Client: A phenylalanine on one of the target's helices sits where both antibody chains meet it. What surrounds it? The target is the myotonic dystrophy protein kinase coiled coil domain-containing protein from Leptospira.

Its sequence is: MNRERRGYPHEFKIESVKRYLENGRRAKYTADELGIPESTLREWRDKYMTEIKKETSPVTVKQGKKEFESILKEKEKRIQQLEEEVQILKKSIGIFTKDSRQK

The starting antibody Fv is: VH: QVQLQESGGGLVQPRGSLKLSCAASGFTFSDYTMNWVRQAPGKGLEWVARIASKANNYATYYADSVRDRFTISRDDSQSMLYLQMNNLKTEDTGIYYCVRQNPPEGLLYWGQGTTLTVSS VL: DIQLTQSPSSLAVSAGEKVTMNCKSSQNLQSSSGSYLGFAWYRQKPGQSPKLLIYWVSTRASGVPDRFTGSGSGTDFTLTISSVQAEDLAVYYCKQNRPYVTFGGGTKLEIK

Structure prediction before any mutation:
Amino acid sequence: MNRERRGYPHEFKIESVKRYLENGRRAKYTADELGIPESTLREWRDKYMTEIKKETSPVTVKQGKKEFESILKEKEKRIQQLEEEVQILKKSIGIFTKDSRQK
Amino acid sequence: QVQLQESGGGLVQPRGSLKLSCAASGFTFSDYTMNWVRQAPGKGLEWVARIASKANNYATYYADSVRDRFTISRDDSQSMLYLQMNNLKTEDTGIYYCVRQNPPEGLLYWGQGTTLTVSS
Amino acid sequence: DIQLTQSPSSLAVSAGEKVTMNCKSSQNLQSSSGSYLGFAWYRQKPGQSPKLLIYWVSTRASGVPDRFTGSGSGTDFTLTISSVQAEDLAVYYCKQNRPYVTFGGGTKLEIK
């Protein structure tokens, strides 16, 4: 069978763990993204973390954090937009109910 | 030899439903993440959905254009991938490909496709 | 969302000519480690399914002829065919998977 006896290239294993670090140590998310078993990614993490720490710079960690913060900011803007839309709808409902009960 | 054969395409009216199937052979189906990719007539490729392997508890992911209307699923005992499509739109018209994801290559093995036409 | 923009949208060349086509991403696709995990090129001949040509920016998939070369970094990527053959008539797509799979709009190559 195509996969069963072929291991993954060493470079792919290393890059997979680096992606895990960039993704904020989210093993399930990263494994799903890469199409590999989560347990396999965790095994590679445990096996290769020392080698990766020798290579990894503070810039690499900071870059992953920046990407996450950008996504959070985008989601916060969307939440604010939806909250504003809900407030407009609530005011519209309140005007209709107020007119029916107020003088 | 890895083989993927899609089926179940056809002509459907808007707001209708259809279920696509993909029969897989030549590999241990349960070990692989599977994808659907579509292509509108004369247009480019659009990824639709992904379902993870058994090892990743069959986690599912969808493109925004199909979220809440399409459901990807699989039956590992029969080596089948499915795409249930509800509330179909004319924009959903196209060829639908069953694709096996293959680390590190990515979307490596593609079926021949099955055609969905959504028109009134 | 990461957008992939391919250029040109189409071109026509004579057999034996060298062609270059480009893919530009809206965001840097290189991992902080310098990796290009997930970036790939696909070829789709008329009436056929897409076929993987190049993955990791520059690695040829099994069975892909040496005339196909991928290169690039950051936001700018290139597929080069060193001596175009008649069988290279196809549409070529770039792809990325961060965080979800998206494809470029395609470059149609015609052979005069």
């Amino acid at each position: 069978m195509n996969r069963e006896r072929r291991g993954y290239p060493h470079e792919f294993k290393i890059e997979s763990v680096k992606r895990y670090l960039e993704n904020g140590r989210r093993a399930k998310y990263t494994a799903d993204e890469l199409g590999i078993p989560e347990s396999t990614l965790r095994e590679w993490r445990d096996k290769y973390m020392t080698e990766i720490k020798k290579e990894t710079s503070p810039v690499t960690v900071k870059q992953g954090k920046k990407e996450f913060e950008s996504i959070l900011k985008e989601k916060e803007k969307r939440i604010q937009q939806l909250e504003e839309e809900v407030q407009i709808l609530k005011k519209s409902i309140g005007i209709f109910t107020k007119d029916s009960r107020q003088k | 030899q890895v083989q993927l054969q899609e089926s179940g395409g056809g002509l459907v009216q808007p707001r209708g439903s259809l279920k696509l199937s993909c029969a897989a052979s030549g590999f241990t189906f349960s070990d692989y993440t599977m994808n659907w990719v579509r292509q509108a007539p004369g247009k480019g490729l659009e990824w639709v959905a992904r379902i993870a392997s058994k090892a990743n508890n069959y986690a599912t992911y969808y493109a925004d254009s199909v979220r809440d209307r399409f459901t990807i699923s699989r039956d590992d005992s029969q080596s089948m991938l499915y795409l249930q499509m509800n509330n179909l739109k004319t924009e959903d018209t196209g060829i639908y490909y069953c694709v096996r994801q293959n680390p590190p290559e990515g979307l490596l093995y593609w079926g021949q496709g099955t055609t969905l036409t959504v028109s009134s | 969302d990461i957008q992939l923009t391919q250029s040109p949208s189409s071109l026509a060349v004579s057999a034996g000519e060298k062609v270059t086509m480009n893919c530009k991403s809206s965001q840097n696709l290189q991992s902080s480690s310098g990796s290009y995990l997930g970036f790939a090129w696909y070829r789709q001949k008329p009436g056929q399914s897409p076929k993987l040509l190049i993955y990791w920016v520059s690695t040829r998939a099994s069975g892909v002829p040496d005339r196909f070369t991928g290169s690039g970094s950051g936001t700018d990527f290139t597929l080069t065919i060193s001596s175009v053959q008649a069988e290279d008539l196809a549409v070529y797509y770039c792809k990325q998977n961060r965080p979800y799979v998206t494809f470029g709009g395609g470059t149609k190559l015609e052979i005069k």

Consultant: That is Phe12. Antibody residues carry HC or LC here, for heavy or light chain, and unprefixed residues are the target's. Numbering runs sequentially along each chain. All structures and binding changes are computed from predicted interfaces, not measured.

HC Pro103, HC Pro104, LC Leu37 and LC Trp56 gather around Phe12. Light-chain loops also face a charged stretch made of Glu15, Lys18, Arg19 and Glu22, while HC Asn56 and HC Tyr61 hydrogen-bond to Asp32.

Client: What does HC Y32A do?

Consultant: The design is superior by the score and becomes the parent sequence. Neither tyrosine nor alanine at this CDR-H1 position keeps a contact with the target. A backbone hydrogen bond appears between LC Asn97 and Arg19, so the benefit may be indirect.

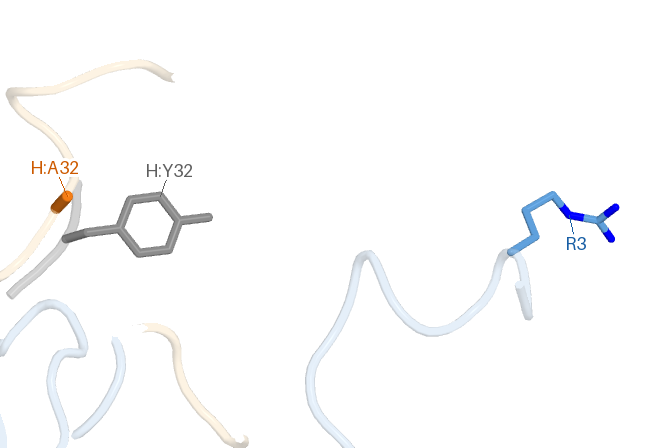
HC Y32A near Arg3, with the old side chain gray, the new one orange and target residues blue. Here and below, any dashes link polar atoms that lie close in one sampled model; only those that persist from model to model count as bonds in the text.

Client: How about LC S31L?

Consultant: The score is essentially unchanged, so the parent sequence stays. In CDR-L1, serine only grazes Glu15 and Glu22, whereas leucine rests against Glu22. LC Ser33 also engages Glu22, but packing is lost at Pro9 and Glu15, perhaps cancelling the gains.

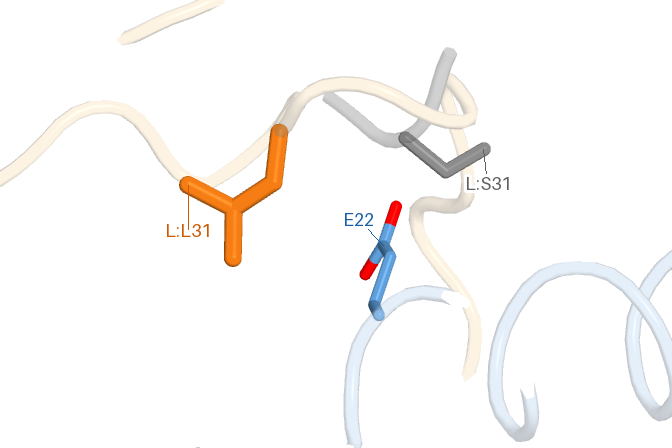
LC S31L beside Glu22, with the old binder overlaid on the new pose.

Client: And HC A59V + LC S35D + LC L37R?

Consultant: This is predicted to destabilize the complex greatly. In the parent sequence, HC Ala59 skims Lys28 and Asp32, LC Ser35 lies against Glu15, and LC Leu37 covers Phe12, Glu15 and Leu34. The variant cannot be placed reliably. Aspartate near Glu15 and arginine near Arg19 could both cause repulsion, but no substitution can be singled out.

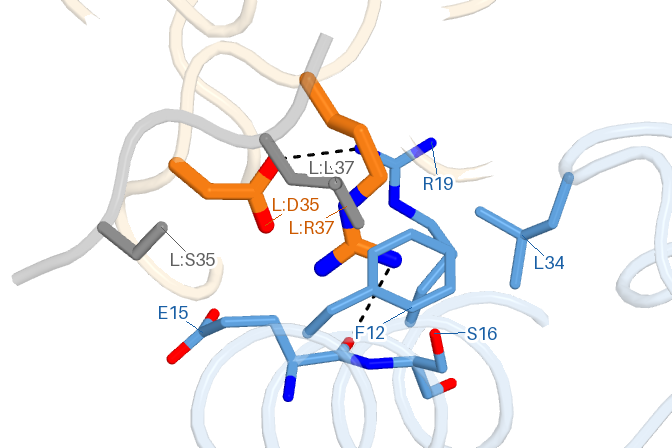
LC L37R and LC S35D with Phe12, Glu15, Ser16, Arg19 and Leu34.

Client: What comes of LC S33Y + LC R98Y + LC P99L?

Consultant: They are predicted to stabilize the complex, and all three carry forward. LC Tyr33 trades serine's hydrogen bond to Glu15 for broader packing across Lys18, Leu21 and Thr56. In CDR-L3, LC Tyr98 meets Glu33 and Leu34, giving up arginine's salt bridge to Glu22 but also removing a positive charge beside Arg19. LC Leu99 settles against Tyr29 and Glu33, which proline hardly reaches. Better packing and less repulsion plausibly help, although the credit belongs to the group.

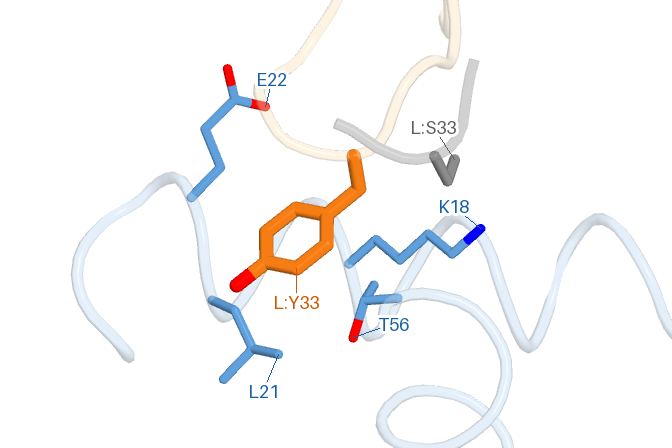
LC S33Y with Lys18, Leu21, Glu22 and Thr56, the old binder overlaid on the new pose.

Client: What about HC P104D?

Consultant: It is inferior by the score. Proline in this part of CDR-H3 sits against Pro9 and Phe12; aspartate contacts Tyr8 and Phe12, while LC Leu37 loses Arg19. A carboxylate probably pays for shedding water among those rings, and new light-chain hydrogen bonds to Glu22 do not rescue it.

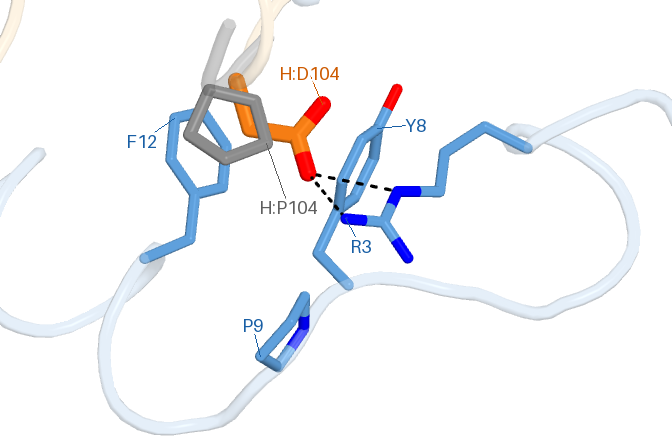
HC P104D with Arg3, Tyr8, Pro9 and Phe12.

Client: How does LC Y33G + LC S35N + LC N97Q fare?

Consultant: The prediction is a destabilized complex. Glycine loses the tyrosine's packing, LC Asn35 lacks serine's hydrogen bond to Glu15, and LC Gln97 lacks asparagine's bond to Arg19. Any of these losses could contribute.

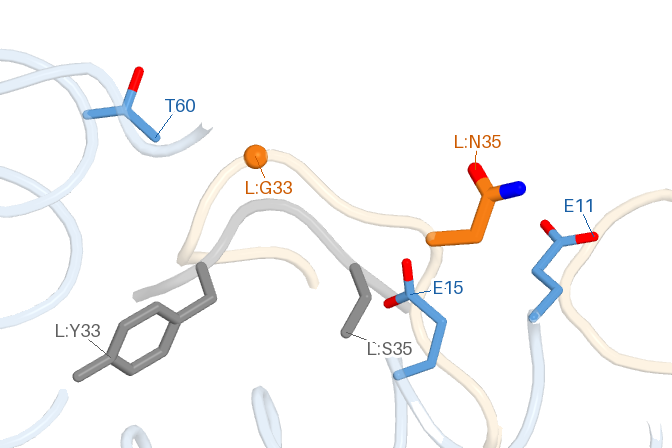
LC Y33G and LC S35N with Glu11, Glu15 and Thr60, the old binder overlaid on the new pose.

Client: And HC P103Y?

Consultant: By the score, it is inferior. Proline fits against Tyr8, Phe12, Gly35 and Ile36. Tyrosine reaches farther, to Leu34 and Trp44, and hydrogen-bonds to Ser16 and the Phe12 backbone. However, HC Pro104 loses Pro9 and LC Leu37 loses Leu34, suggesting that the large ring gains its contacts at its neighbours' expense.

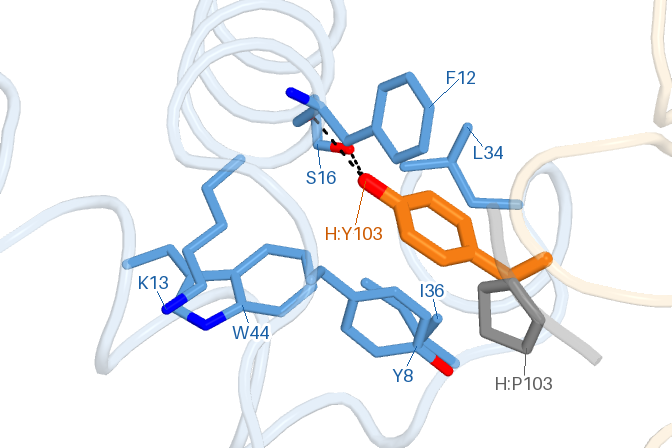
HC P103Y among Tyr8, Phe12, Ser16, Leu34, Ile36 and Trp44.

Client: What does HC P103A give?

Consultant: It scores about level with the parent sequence and is not adopted. Alanine keeps Tyr8 and Phe12 and adds a backbone hydrogen bond to Arg6, but lets go of Gly35 and Ile36. Packing elsewhere on Leu34 and Pro37 also lapses. A small nonpolar residue seems tolerable here.

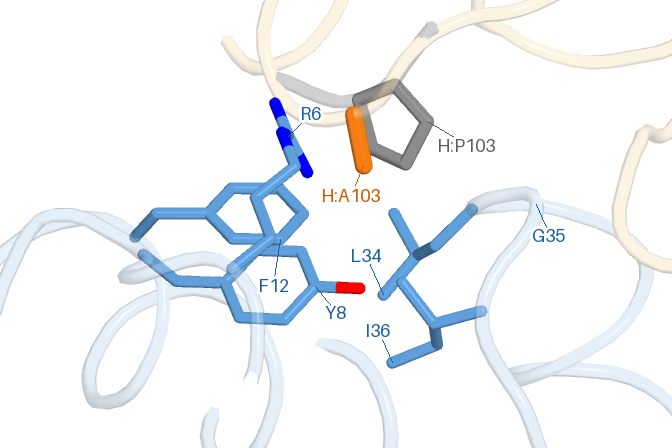
HC P103A with Arg6, Tyr8, Phe12 and Ile36, the old binder overlaid on the new pose.

Client: What happens with HC T33K + LC S32P + LC Y33F?

Consultant: That design is far inferior by the score, with no trustworthy pose. In the parent sequence, HC Thr33 brushes Gly35, LC Ser32 makes a backbone hydrogen bond to Glu22, and LC Tyr33 covers Lys18, Leu21 and Thr56. Proline has no backbone NH to donate, and lysine might crowd Gly35, but these are untested explanations.

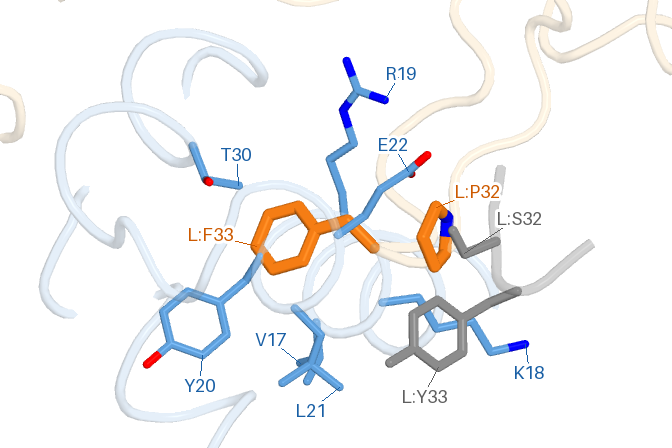
LC Y33F and LC S32P near Lys18, Leu21 and Glu22, the variant overlaid on the parent sequence's pose.

Client: And HC P103S + LC S35T + LC L99P?

Consultant: A large destabilization is predicted. HC Ser103 keeps Tyr8 and Phe12 and bonds to the backbone of Leu34 and Gly35, but loses Ile36. LC Thr35 drops the Glu15 hydrogen bond, and LC Pro99 replaces packing on Tyr29 and Glu33 with a backbone bond to Tyr29. Collectively, the new polar contacts apparently fail to repay the losses.

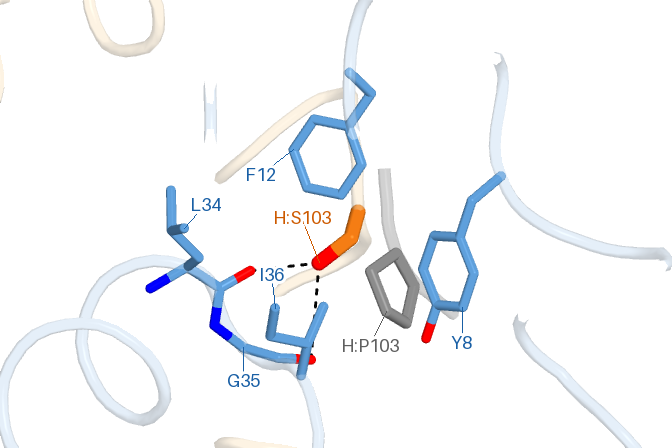
HC P103S with Tyr8, Phe12, Leu34, Gly35 and Ile36.

Client: How does LC L99Y compare?

Consultant: Predicted stability is about the same, so leucine stays. Tyrosine makes only glancing contact with Tyr29 and leaves Glu33. New CDR-L1 contacts with Glu15, Arg19 and Glu22 may compensate.

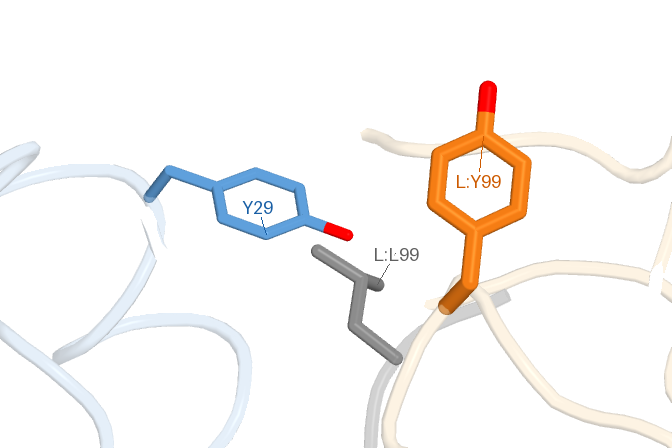
LC L99Y beside Tyr29, the old binder overlaid on the new pose.

Client: What about LC L37Q?

Consultant: It is superior by the score and joins the parent sequence. Leucine touches Phe12, Glu15, Arg19 and Leu34, whereas glutamine holds no lasting contact. HC Pro104 also loses Pro9, and LC Tyr33 loses Thr56. The contacts do not explain this gain; possibly a neutral polar side chain suits the charged surroundings or the loop's shape.

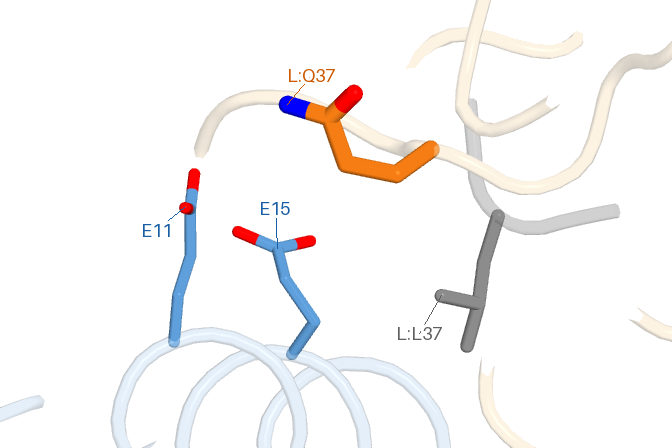
LC L37Q with Glu11 and Glu15, the old binder overlaid on the new pose.

Client: And LC Y98R, restoring the starting residue?

Consultant: The reversal is predicted to destabilize the complex. Tyrosine now lies against Arg19. Arginine forms salt bridges with Glu22 and Glu67 and a backbone bond to Arg19, but puts like charges together. LC Ser32 also loses a hydrogen bond to Glu22, and LC Leu99 loses Tyr29 and Asp32. Those costs seem to outweigh the salt bridges.

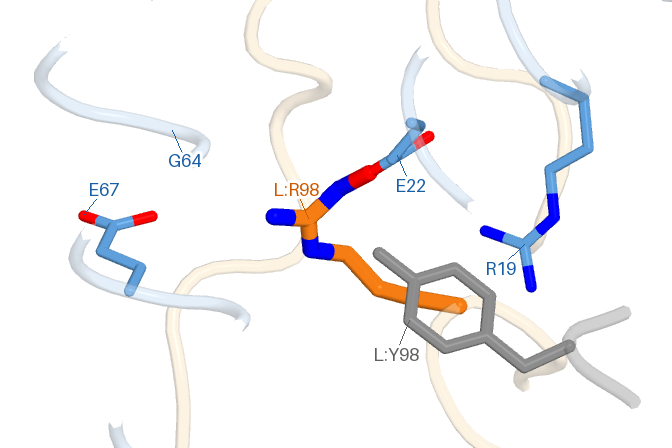
LC Y98R with Arg19, Glu22, Gly64 and Glu67, the old binder overlaid on the new pose.

Client: What does the reversal LC Y33S do?

Consultant: It comes out inferior by the score. Tyrosine spans Lys18, Leu21 and Glu22, while serine merely grazes Glu15. Since this substitution is made alone, it supports a role for the ring, probably in covering Leu21 and the hydrocarbon stems of its charged neighbours.

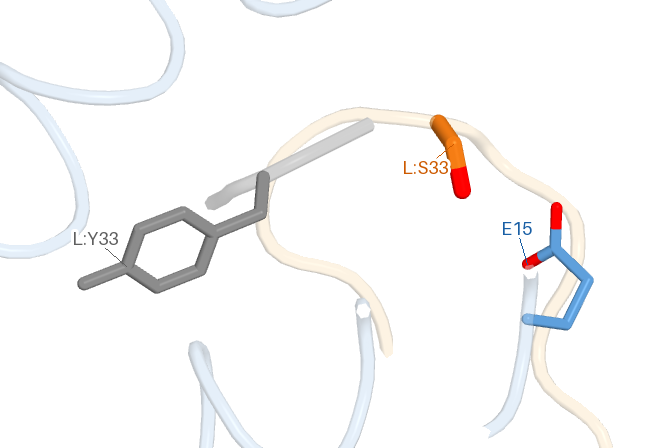
LC Y33S near Glu15, the old binder overlaid on the new pose.

Client: How about HC L108V + LC Y98G + LC L99E?

Consultant: Together they are predicted to destabilize the complex. Neither residue at HC position 108 steadily touches the target. The CDR-L3 pair gives up packing on Arg19, Tyr29, Asp32 and Glu33 for backbone bonds to Tyr29, and the antibody shifts. Losing the ring and placing glutamate near acidic residues are both plausible causes.

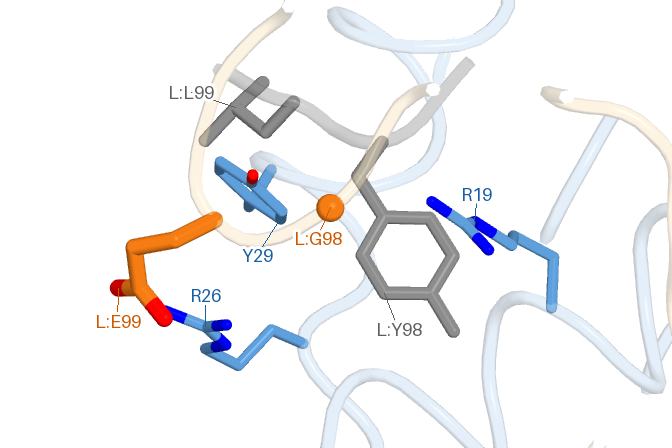
LC L99E and LC Y98G with Arg19, Arg26 and Tyr29, the old binder overlaid on the new pose.

Client: And HC N56I?

Consultant: The design is greatly inferior by the score. This CDR-H2 asparagine hydrogen-bonds to Asp32 and the backbone of Ile36 and Glu38 while resting on Pro37. Isoleucine's side chain cannot make such bonds, and no dependable binding arrangement emerges. The amide therefore looks like an anchor.

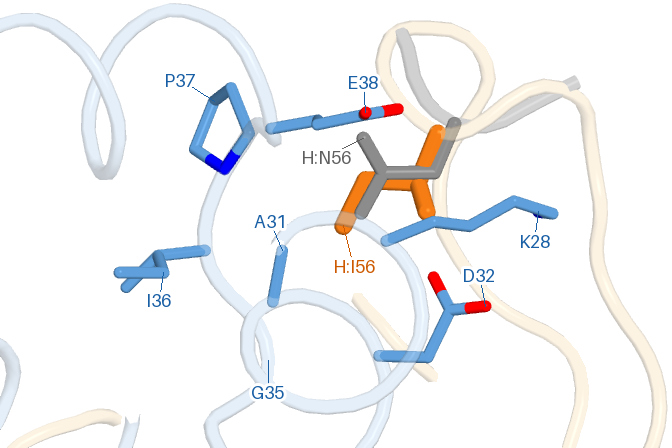
HC N56I with Asp32, Ile36, Pro37 and Glu38, the variant overlaid on the parent sequence's pose.

Client: What does LC L99F do?

Consultant: It is predicted to destabilize the complex. Leucine fits against Tyr29, Asp32 and Glu33, with a backbone bond to Glu33. Phenylalanine only skims Arg19 and Phe68 in a shifted pose, and LC Ser32 loses a bond to Glu22. A rigid ring may fit this spot less readily, although tyrosine is tolerated in an earlier parent sequence.

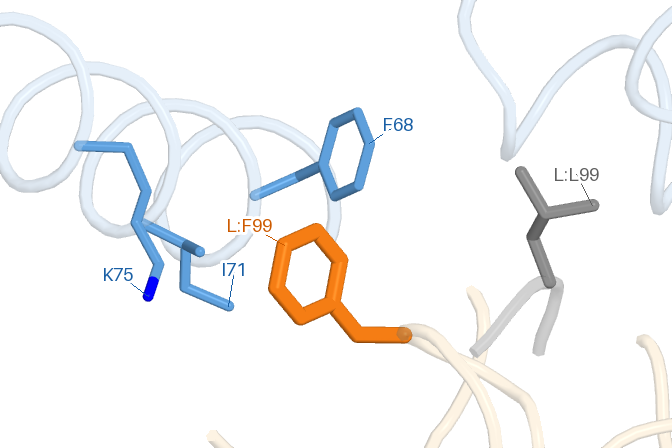
LC L99F with Phe68, Ile71 and Lys75, the old binder overlaid on the new pose.

Client: Which design is best overall?

Consultant: HC Y32A + LC S33Y + LC L37Q + LC R98Y + LC P99L. It is far superior to the start by the score, and its interface is predicted with confidence.

Its sequence is: VH: QVQLQESGGGLVQPRGSLKLSCAASGFTFSDATMNWVRQAPGKGLEWVARIASKANNYATYYADSVRDRFTISRDDSQSMLYLQMNNLKTEDTGIYYCVRQNPPEGLLYWGQGTTLTVSS VL: DIQLTQSPSSLAVSAGEKVTMNCKSSQNLQSSYGSYQGFAWYRQKPGQSPKLLIYWVSTRASGVPDRFTGSGSGTDFTLTISSVQAEDLAVYYCKQNYLYVTFGGGTKLEIK

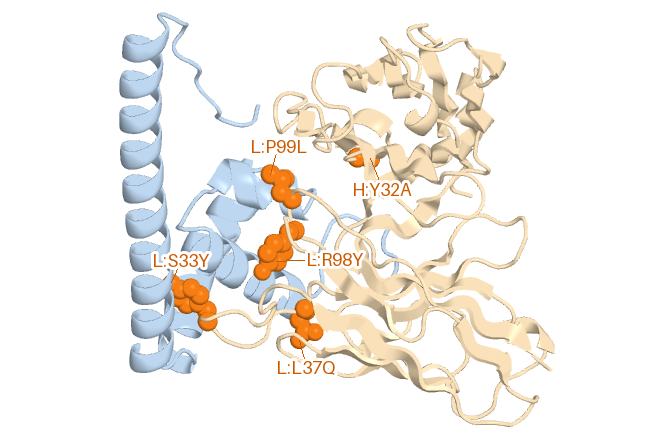
The whole final complex, with the target pale blue, the binder pale orange and side chains differing from the start as orange spheres.

Client: So what does this target want from a binder?

Consultant: The predictions favor an asparagine at HC position 56, bonding to Asp32 and the nearby loop backbone alongside HC Tyr61. Around Phe12, which LC Trp56 also contacts, they favor compact nonpolar residues: proline or alanine at HC 103 and proline at HC 104.

Along the charged helix, they favor uncharged partners. LC Tyr33 covers Lys18 and Leu21, LC Tyr98 lies on Arg19, and LC Ser32 and LC Ser35 bond to Glu22 and Glu15. LC Leu99 suits the surface around Tyr29 and Glu33. HC Ala32 and LC Gln37 are preferred despite having no steady contacts.

They argue against isoleucine at HC 56, a large ring at HC 103, an acid at HC 104, a small residue at LC 33, arginine at LC 98 and phenylalanine at LC 99. Extra hydrogen bonds or salt bridges do not reliably improve predicted binding when existing packing is lost with them.